# Fitting a minibinder to aldoketomutase

How do you grip a surface where a glutamine sits among aromatic rings and positively charged side chains? The rings invite nonpolar contact, but covering an amide or a charge means giving it something in place of water. That was the problem posed by this site on aldoketomutase, and the candidate was a helical minibinder of 72 residues.

The target: MKFLHSMIRVTDVEKSLHFYTELLGLKLLRKKDYPQGRFTLYYLATEEGEPEIEFTHNWDTQEYTQGNNFGHFAFQVDNIYQLCERLEEAGITILRPPRDGHMAFIKDPNGISIELLQAGDALPPSDKWRNRESVGSW

The starting binder: QRNYTEEDFDRADEEIYEESSQDPEYQALAAAGTLTPDVVQRLIDAFAERNPEERDLYYAFAEELMEVMAAQ

In silico complex, binder last:
Amino acid sequence: MKFLHSMIRVTDVEKSLHFYTELLGLKLLRKKDYPQGRFTLYYLATEEGEPEIEFTHNWDTQEYTQGNNFGHFAFQVDNIYQLCERLEEAGITILRPPRDGHMAFIKDPNGISIELLQAGDALPPSDKWRNRESVGSW
Amino acid sequence: QRNYTEEDFDRADEEIYEESSQDPEYQALAAAGTLTPDVVQRLIDAFAERNPEERDLYYAFAEELMEVMAAQ
């Protein structure tokens, strides 16, 4: 058994692609249009051969609900402080700040929860983050 | 019996969509968000009957599209 991909539905493709590729560093591996069905599929991963996130863009659907069951994706990151600073500068709310130098939570443009985990040991305390309050829920 | 490639299905999709997208009924259903799989199937079947030289390709494409749409 091999885990191949997880699928999410997206409304704003450009915004979702920007978030996952430019901000998080994933690669867009392939795109498949189905014009007669009025949908497009996108496949993203941290690297070719790794597990993928599939975007389904239904051309005529303007919004989705998350329900109460959905969890989160998780990504291991090289420097959680640097990434969270870059995300915040790009207008992303840091819902659970990396106070411990180890873990943070954000949401993608579609409301999907994203867990960020520091590779290796937690980073030394940061004045910017150590006392930062959480916002909302994740 | 024929093994259609991804490029064959891409061509079929584009050919059918080019005609359907100009159809007022299609435009109205799409705008209302009511372009159901059944309607899409009927439009492809009608196109296939009007284009008998490649009818088998268009029916094979319809089958593929219905399976993919069911996963959406």

Every structure and every change in binding here came from a model's assessment of the predicted interface, not from measurement. A script chose the replacements, always in the binder, and each variant was compared with the best so far, which I'll call the working design.

## Helix 1 and the target's glutamine

Let's begin with I16->N, in helix 1, where the isoleucine rested against the target's Q36. Predicted affinity fell sharply, and the start remained the working design. The variant could not be placed reliably on the target. Perhaps the site needed a nonpolar surface here, and asparagine is also a poor helix former.

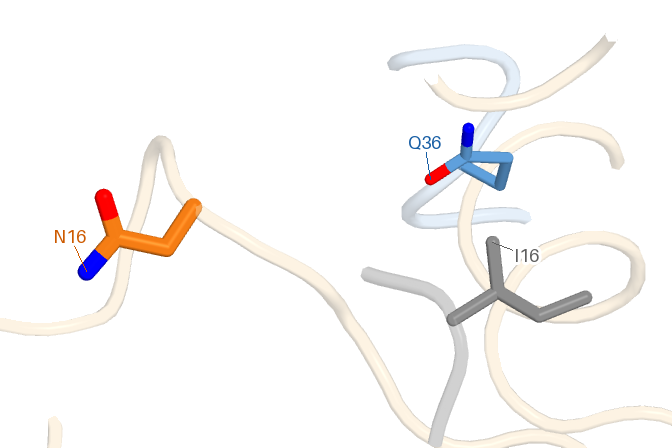
I16->N beside target Q36, overlaid on the earlier pose, with the old side chain gray, the new one orange and the target blue. Only one of the repeated predictions is pictured each time, with dashes for its possible hydrogen bonds; the discussion ignores those that don't recur across predictions.

The next variant combined D10->V and D13->Y in helix 1 with L65->F and V68->P in helix 4. D10 formed a salt bridge with target K32, while D13 lay along target Y34, P35 and Q36 and hydrogen-bonded to the Q36 backbone. L65 and V68 covered target Y34 and F39, with L65 also reaching Q36 and G37. This set came out far behind in the prediction and was dropped. No dependable arrangement emerged; lost polar contacts, crowding or a proline in a helix could each have contributed.

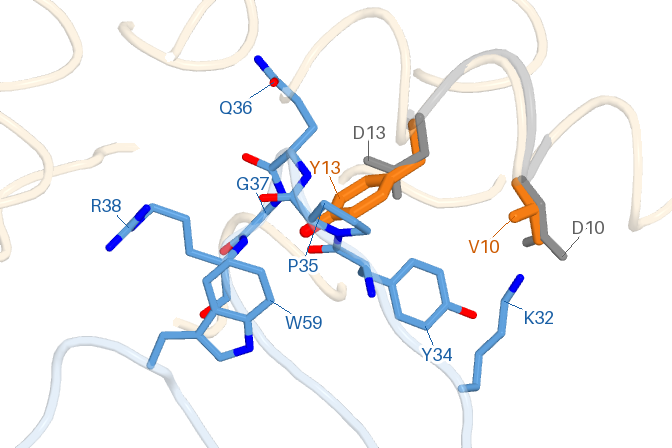
D13->Y and D10->V on the earlier pose, near target K32, Y34, P35 and Q36.

What about S20->N? This helix 1 serine hydrogen-bonded to target Q36. The replacement was computed to be unfavorable, so serine stayed. The binder's placement became uncertain, possibly because the longer side chain disturbed a contact on which this design relied.

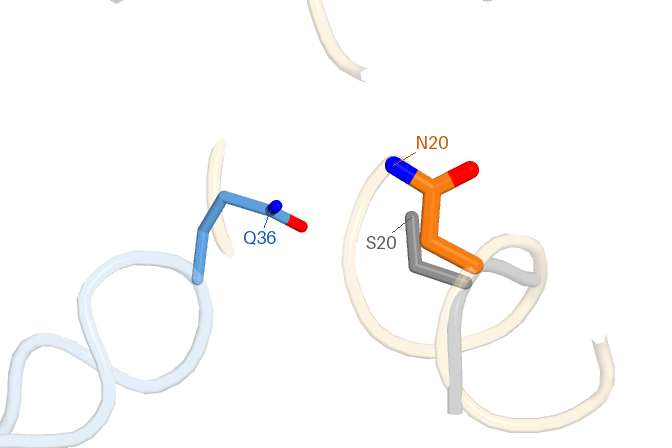
S20->N next to target Q36.

## Helix 3 and its neighbors

Now consider V40->N, in helix 3, where valine only grazed target Q36. Predicted affinity rose greatly, and this became the working design. N40 hydrogen-bonded to both the backbone and the side chain of Q36, although binder D13 stopped resting against that residue. An amide can both donate and accept hydrogen bonds, which probably let it satisfy polar groups that valine could not. Notice how differently asparagine fared here and at position 16, beside the very same glutamine.

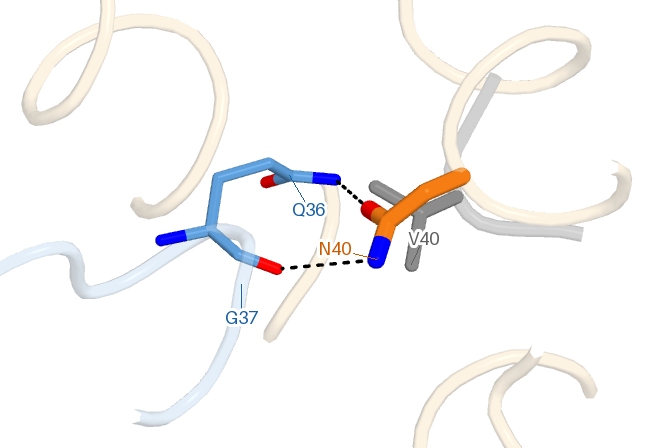
V40->N with target Q36 and G37.

Onto that design went I16->V in helix 1, L43->F and F47->Y in helix 3, and A71->S in helix 4. I16 leaned on target Q36, L43 brushed it, A71 brushed target M7, and F47 had no lasting partner. The variant came out ahead in the prediction, and all four were carried forward. The new residues made much the same contacts, and binder L35 eased away from target R38, so the contacts did not explain the gain.

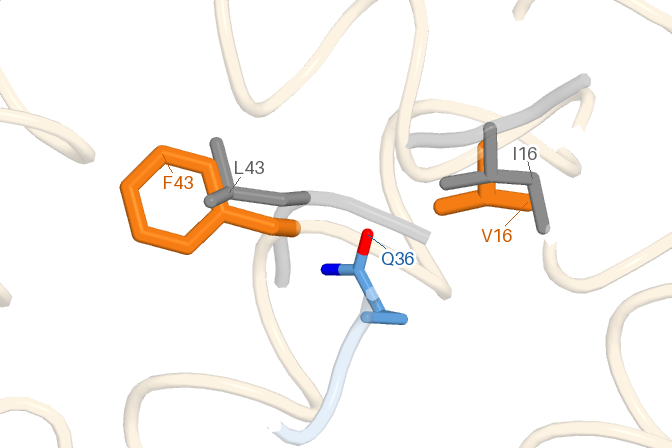
I16->V and L43->F around target Q36.

## Helix 4 and the edge of the interface

Y59->F removed a hydroxyl from a helix 4 residue that made no regular contact with the target. Predicted affinity stayed about level, and the working design kept tyrosine. Phenylalanine did not engage the target either, which likely explains the indifference.

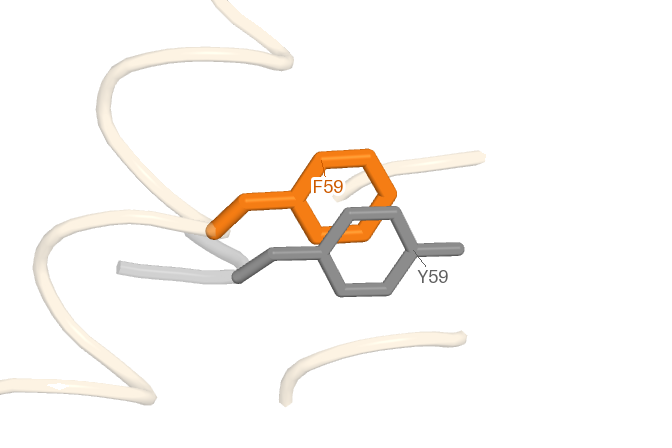
Y59->F, with no target residue near enough to be drawn.

Then came D8->E and F9->L in helix 1, with Y59->N and E64->Y in helix 4. None of the old residues touched the target consistently. Together the replacements were computed to be favorable, giving a new working design. Y64 now lay against target Y34 and hydrogen-bonded to it, while the others stayed out of contact. That pairing was a tempting explanation, but this variant could not separate it from the other changes.

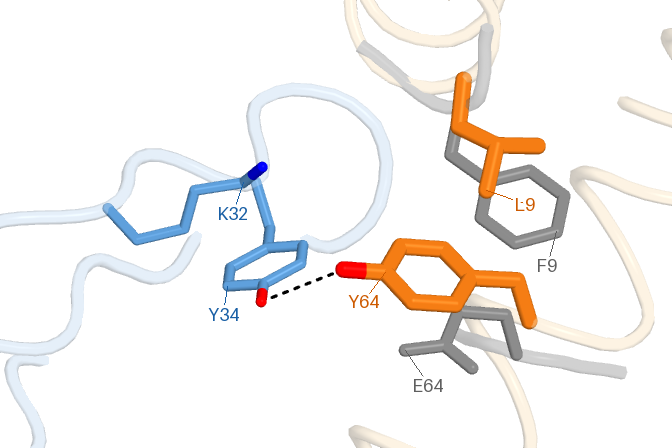
E64->Y and F9->L, shown with target K32 and Y34.

## The glutamine and its charged flanks

S20->N came up again in this background, with serine still hydrogen-bonded to target Q36. This time the prediction was essentially a tie, and serine was retained. N20 made its own hydrogen bond to Q36, while binder N40 fitted less snugly against that residue. Perhaps the replacements adopted since the earlier attempt had made the interface more tolerant.

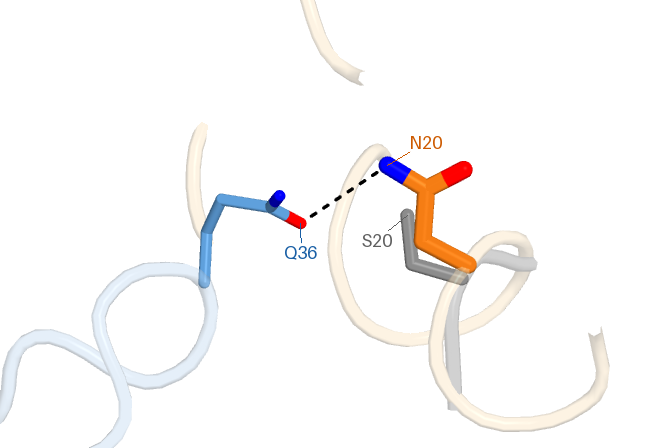
S20->N in the updated binder, beside target Q36.

Another variant carried E6->D, D10->S and S20->I in helix 1, plus Y26->R in helix 2. E6 and D10 paired with the charge of target K32, and S20 bonded to target Q36. Y26 hydrogen-bonded to the Q36 backbone and rested on target R38. The result was a steep fall in predicted affinity, and nothing was kept. There was no trustworthy structure to inspect, though weakening several polar anchors at once was a plausible cause.

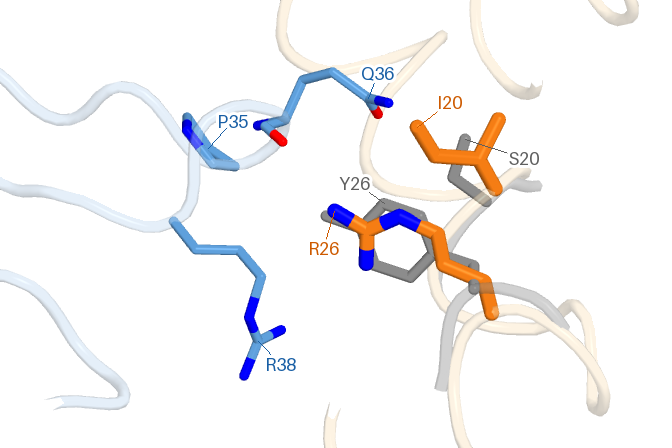
Y26->R and S20->I on the earlier pose, with target P35, Q36 and R38.

And Y26->R alone, replacing the ring that spanned target Q36 and R38? It came out behind in the prediction, so tyrosine remained. Arginine preserved the backbone hydrogen bond but brought its positive charge close to R38. Binder A30 also lost its contact with R38, and binder N40 its close fit against Q36. Repulsion was the likely culprit, and the smaller loss suggested that the other replacements in the previous variant had mattered too.

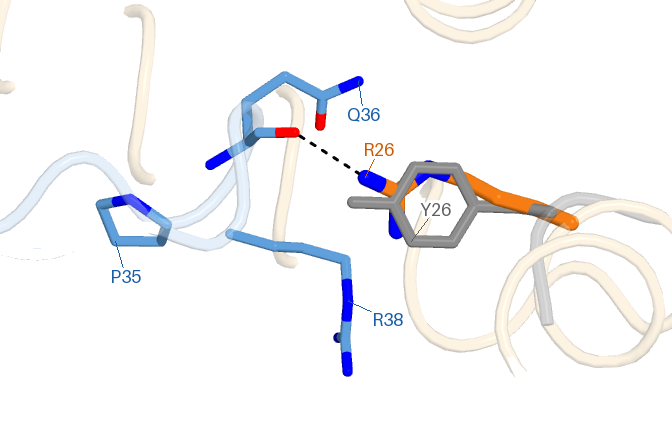
Y26->R near target P35, Q36 and R38.

Next, D13->R in helix 1 joined Y26->V and A30->R in helix 2 and I44->H in helix 3. D13 and Y26 both bonded to the backbone of target Q36, and I44 pressed against that residue. D13 also touched target Y34 and P35, while Y26 and A30 met target R38. The combination was computed to be highly unfavorable and was discarded. It found no convincing placement, perhaps because it removed backbone partners while adding positive charge near a basic surface.

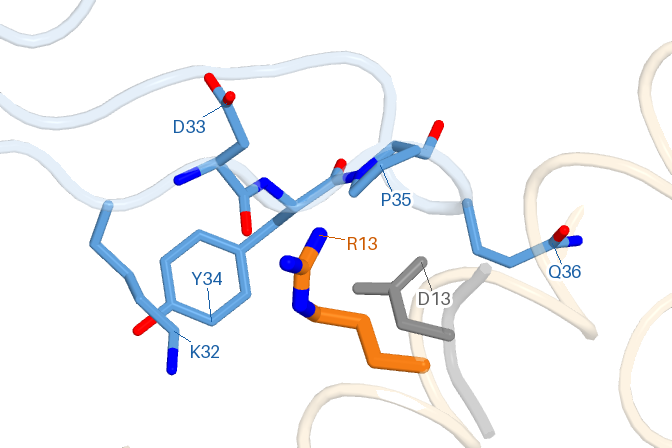
D13->R on the earlier pose, along the target stretch from K32 to Q36.

## Around the target's tyrosine and arginine

Y64->L, in helix 4, replaced the ring that touched and hydrogen-bonded to target Y34. Predicted affinity hardly moved, and Y64 stayed. Leucine only skimmed Y34, while binder Y17 gained a hydrogen bond to target R38. Either that bond compensated, or the tyrosine pairing mattered less than it had appeared to.

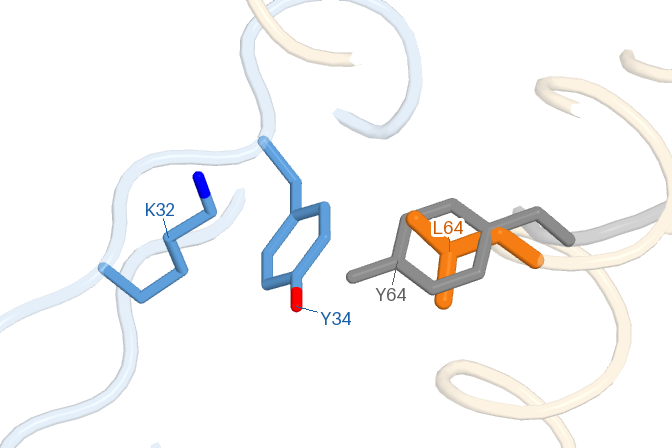
Y64->L beside target K32 and Y34.

In a binder loop, L35->I altered a leucine that lightly touched target R38. The prediction put this variant behind, and leucine was kept. Isoleucine settled against R38, and binder Q72 gained contact with target F39. However, binder Y26 and A30 lost R38, and Y26 lost its bond to the target's Q36 backbone. The new contact seems to have displaced more useful ones.

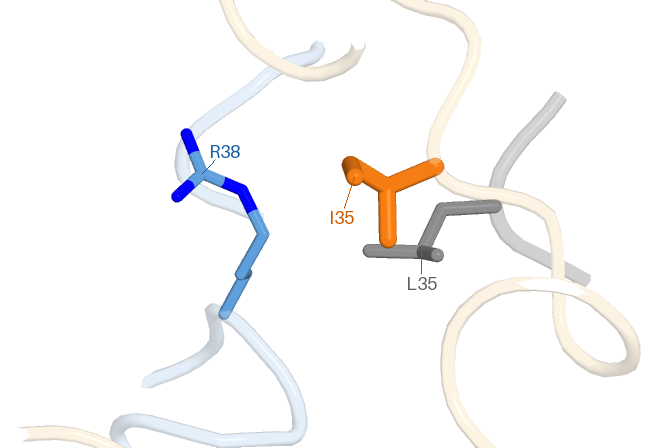
L35->I with target R38.

Now take Y17->Q, Y26->R, F43->L and Y64->R, one in each helix. Y17 lay against target P35 and Q36, with a backbone hydrogen bond to the latter. Y26 spanned target Q36 and R38, F43 grazed Q36, and Y64 engaged target Y34. Predicted affinity fell a long way, leaving the working design unchanged. The complex was too uncertain to read. Y26->R had been costly alone, and losing the other rings may have added to that.

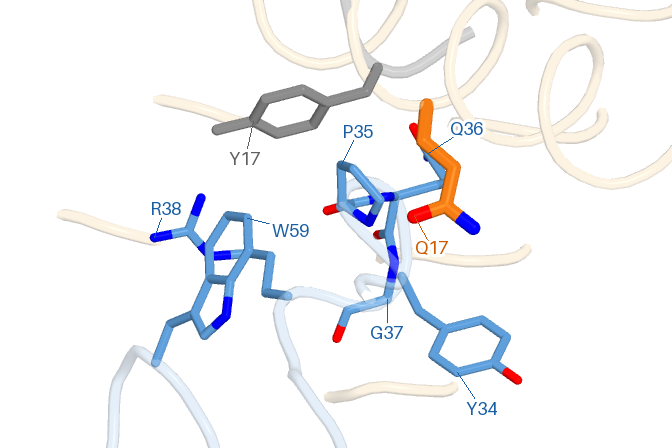
Y17->Q on the earlier pose, among target residues including P35, Q36 and W59.

A related variant combined E6->D, Y17->A, Y26->L and F43->L, across the first three helices. These changed an acid paired with target K32, the tyrosines lying on target P35, Q36 and R38, and the phenylalanine brushing Q36. It landed far behind in the prediction and was set aside. No clear binding mode emerged. Since no positive charge had been added, lost ring surface, lost hydrogen bonding or the acid's shorter reach were likelier explanations.

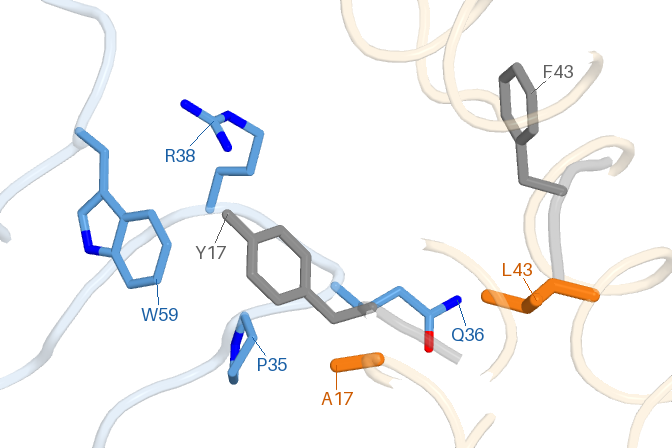
Y17->A and F43->L with target P35, Q36, R38 and W59.

## Helix 4 and the aromatic patch

L65->E put an acid where leucine had contacted target Y34, Q36, G37 and F39. This was computed to be unfavorable, and leucine stayed. Glutamate hydrogen-bonded to the G37 backbone, and binder L35 moved against target R38, but L65's broad contact vanished, as did the bond from binder N40 to the Q36 backbone. The new bond probably could not repay the cost of placing a charge against a largely nonpolar patch.

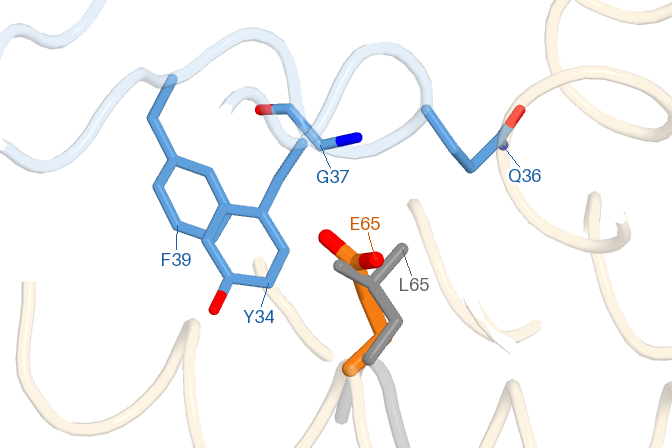
L65->E among target Y34, Q36, G37 and F39.

## What this target wants

The best design came out far ahead of the start in the prediction. It carried D8->E, F9->L, I16->V, V40->N, L43->F, F47->Y, Y59->N, E64->Y and A71->S.

Its sequence: QRNYTEEELDRADEEVYEESSQDPEYQALAAAGTLTPDVNQRFIDAYAERNPEERDLYNAFAEYLMEVMASQ

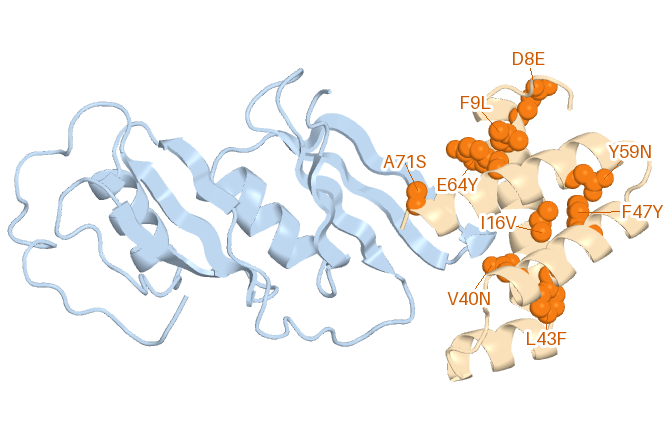
The whole final complex, with the target pale blue, the binder pale orange and side chains that differ from the start as orange spheres.

So what should you take home? Above all, the predictions favored surrounding target Q36 with well-placed hydrogen-bonding partners. Binder N40 was the clearest case, joined by D13, S20 and Y26, while V16, Y17, I44 and F61 supplied nonpolar walls.

On the flanks, the favored design held acids at binder positions 6 and 10 opposite target K32, and set Y26 and A30 against target R38. Its nonpolar L65, V68 and M69 covered the target's Y34 and F39 patch, and its Q72 hydrogen-bonded to target R9 and T56. Many of these positions were never varied alone, so their individual worth remained uncertain. Position 64 accepted either tyrosine or leucine.

The predictions argued against asparagine at binder position 16, arginine at 26, isoleucine at 35 and glutamate at 65, and against replacing several polar or aromatic anchors together. They favored adding contacts while preserving the hydrogen bonds to the target's glutamine.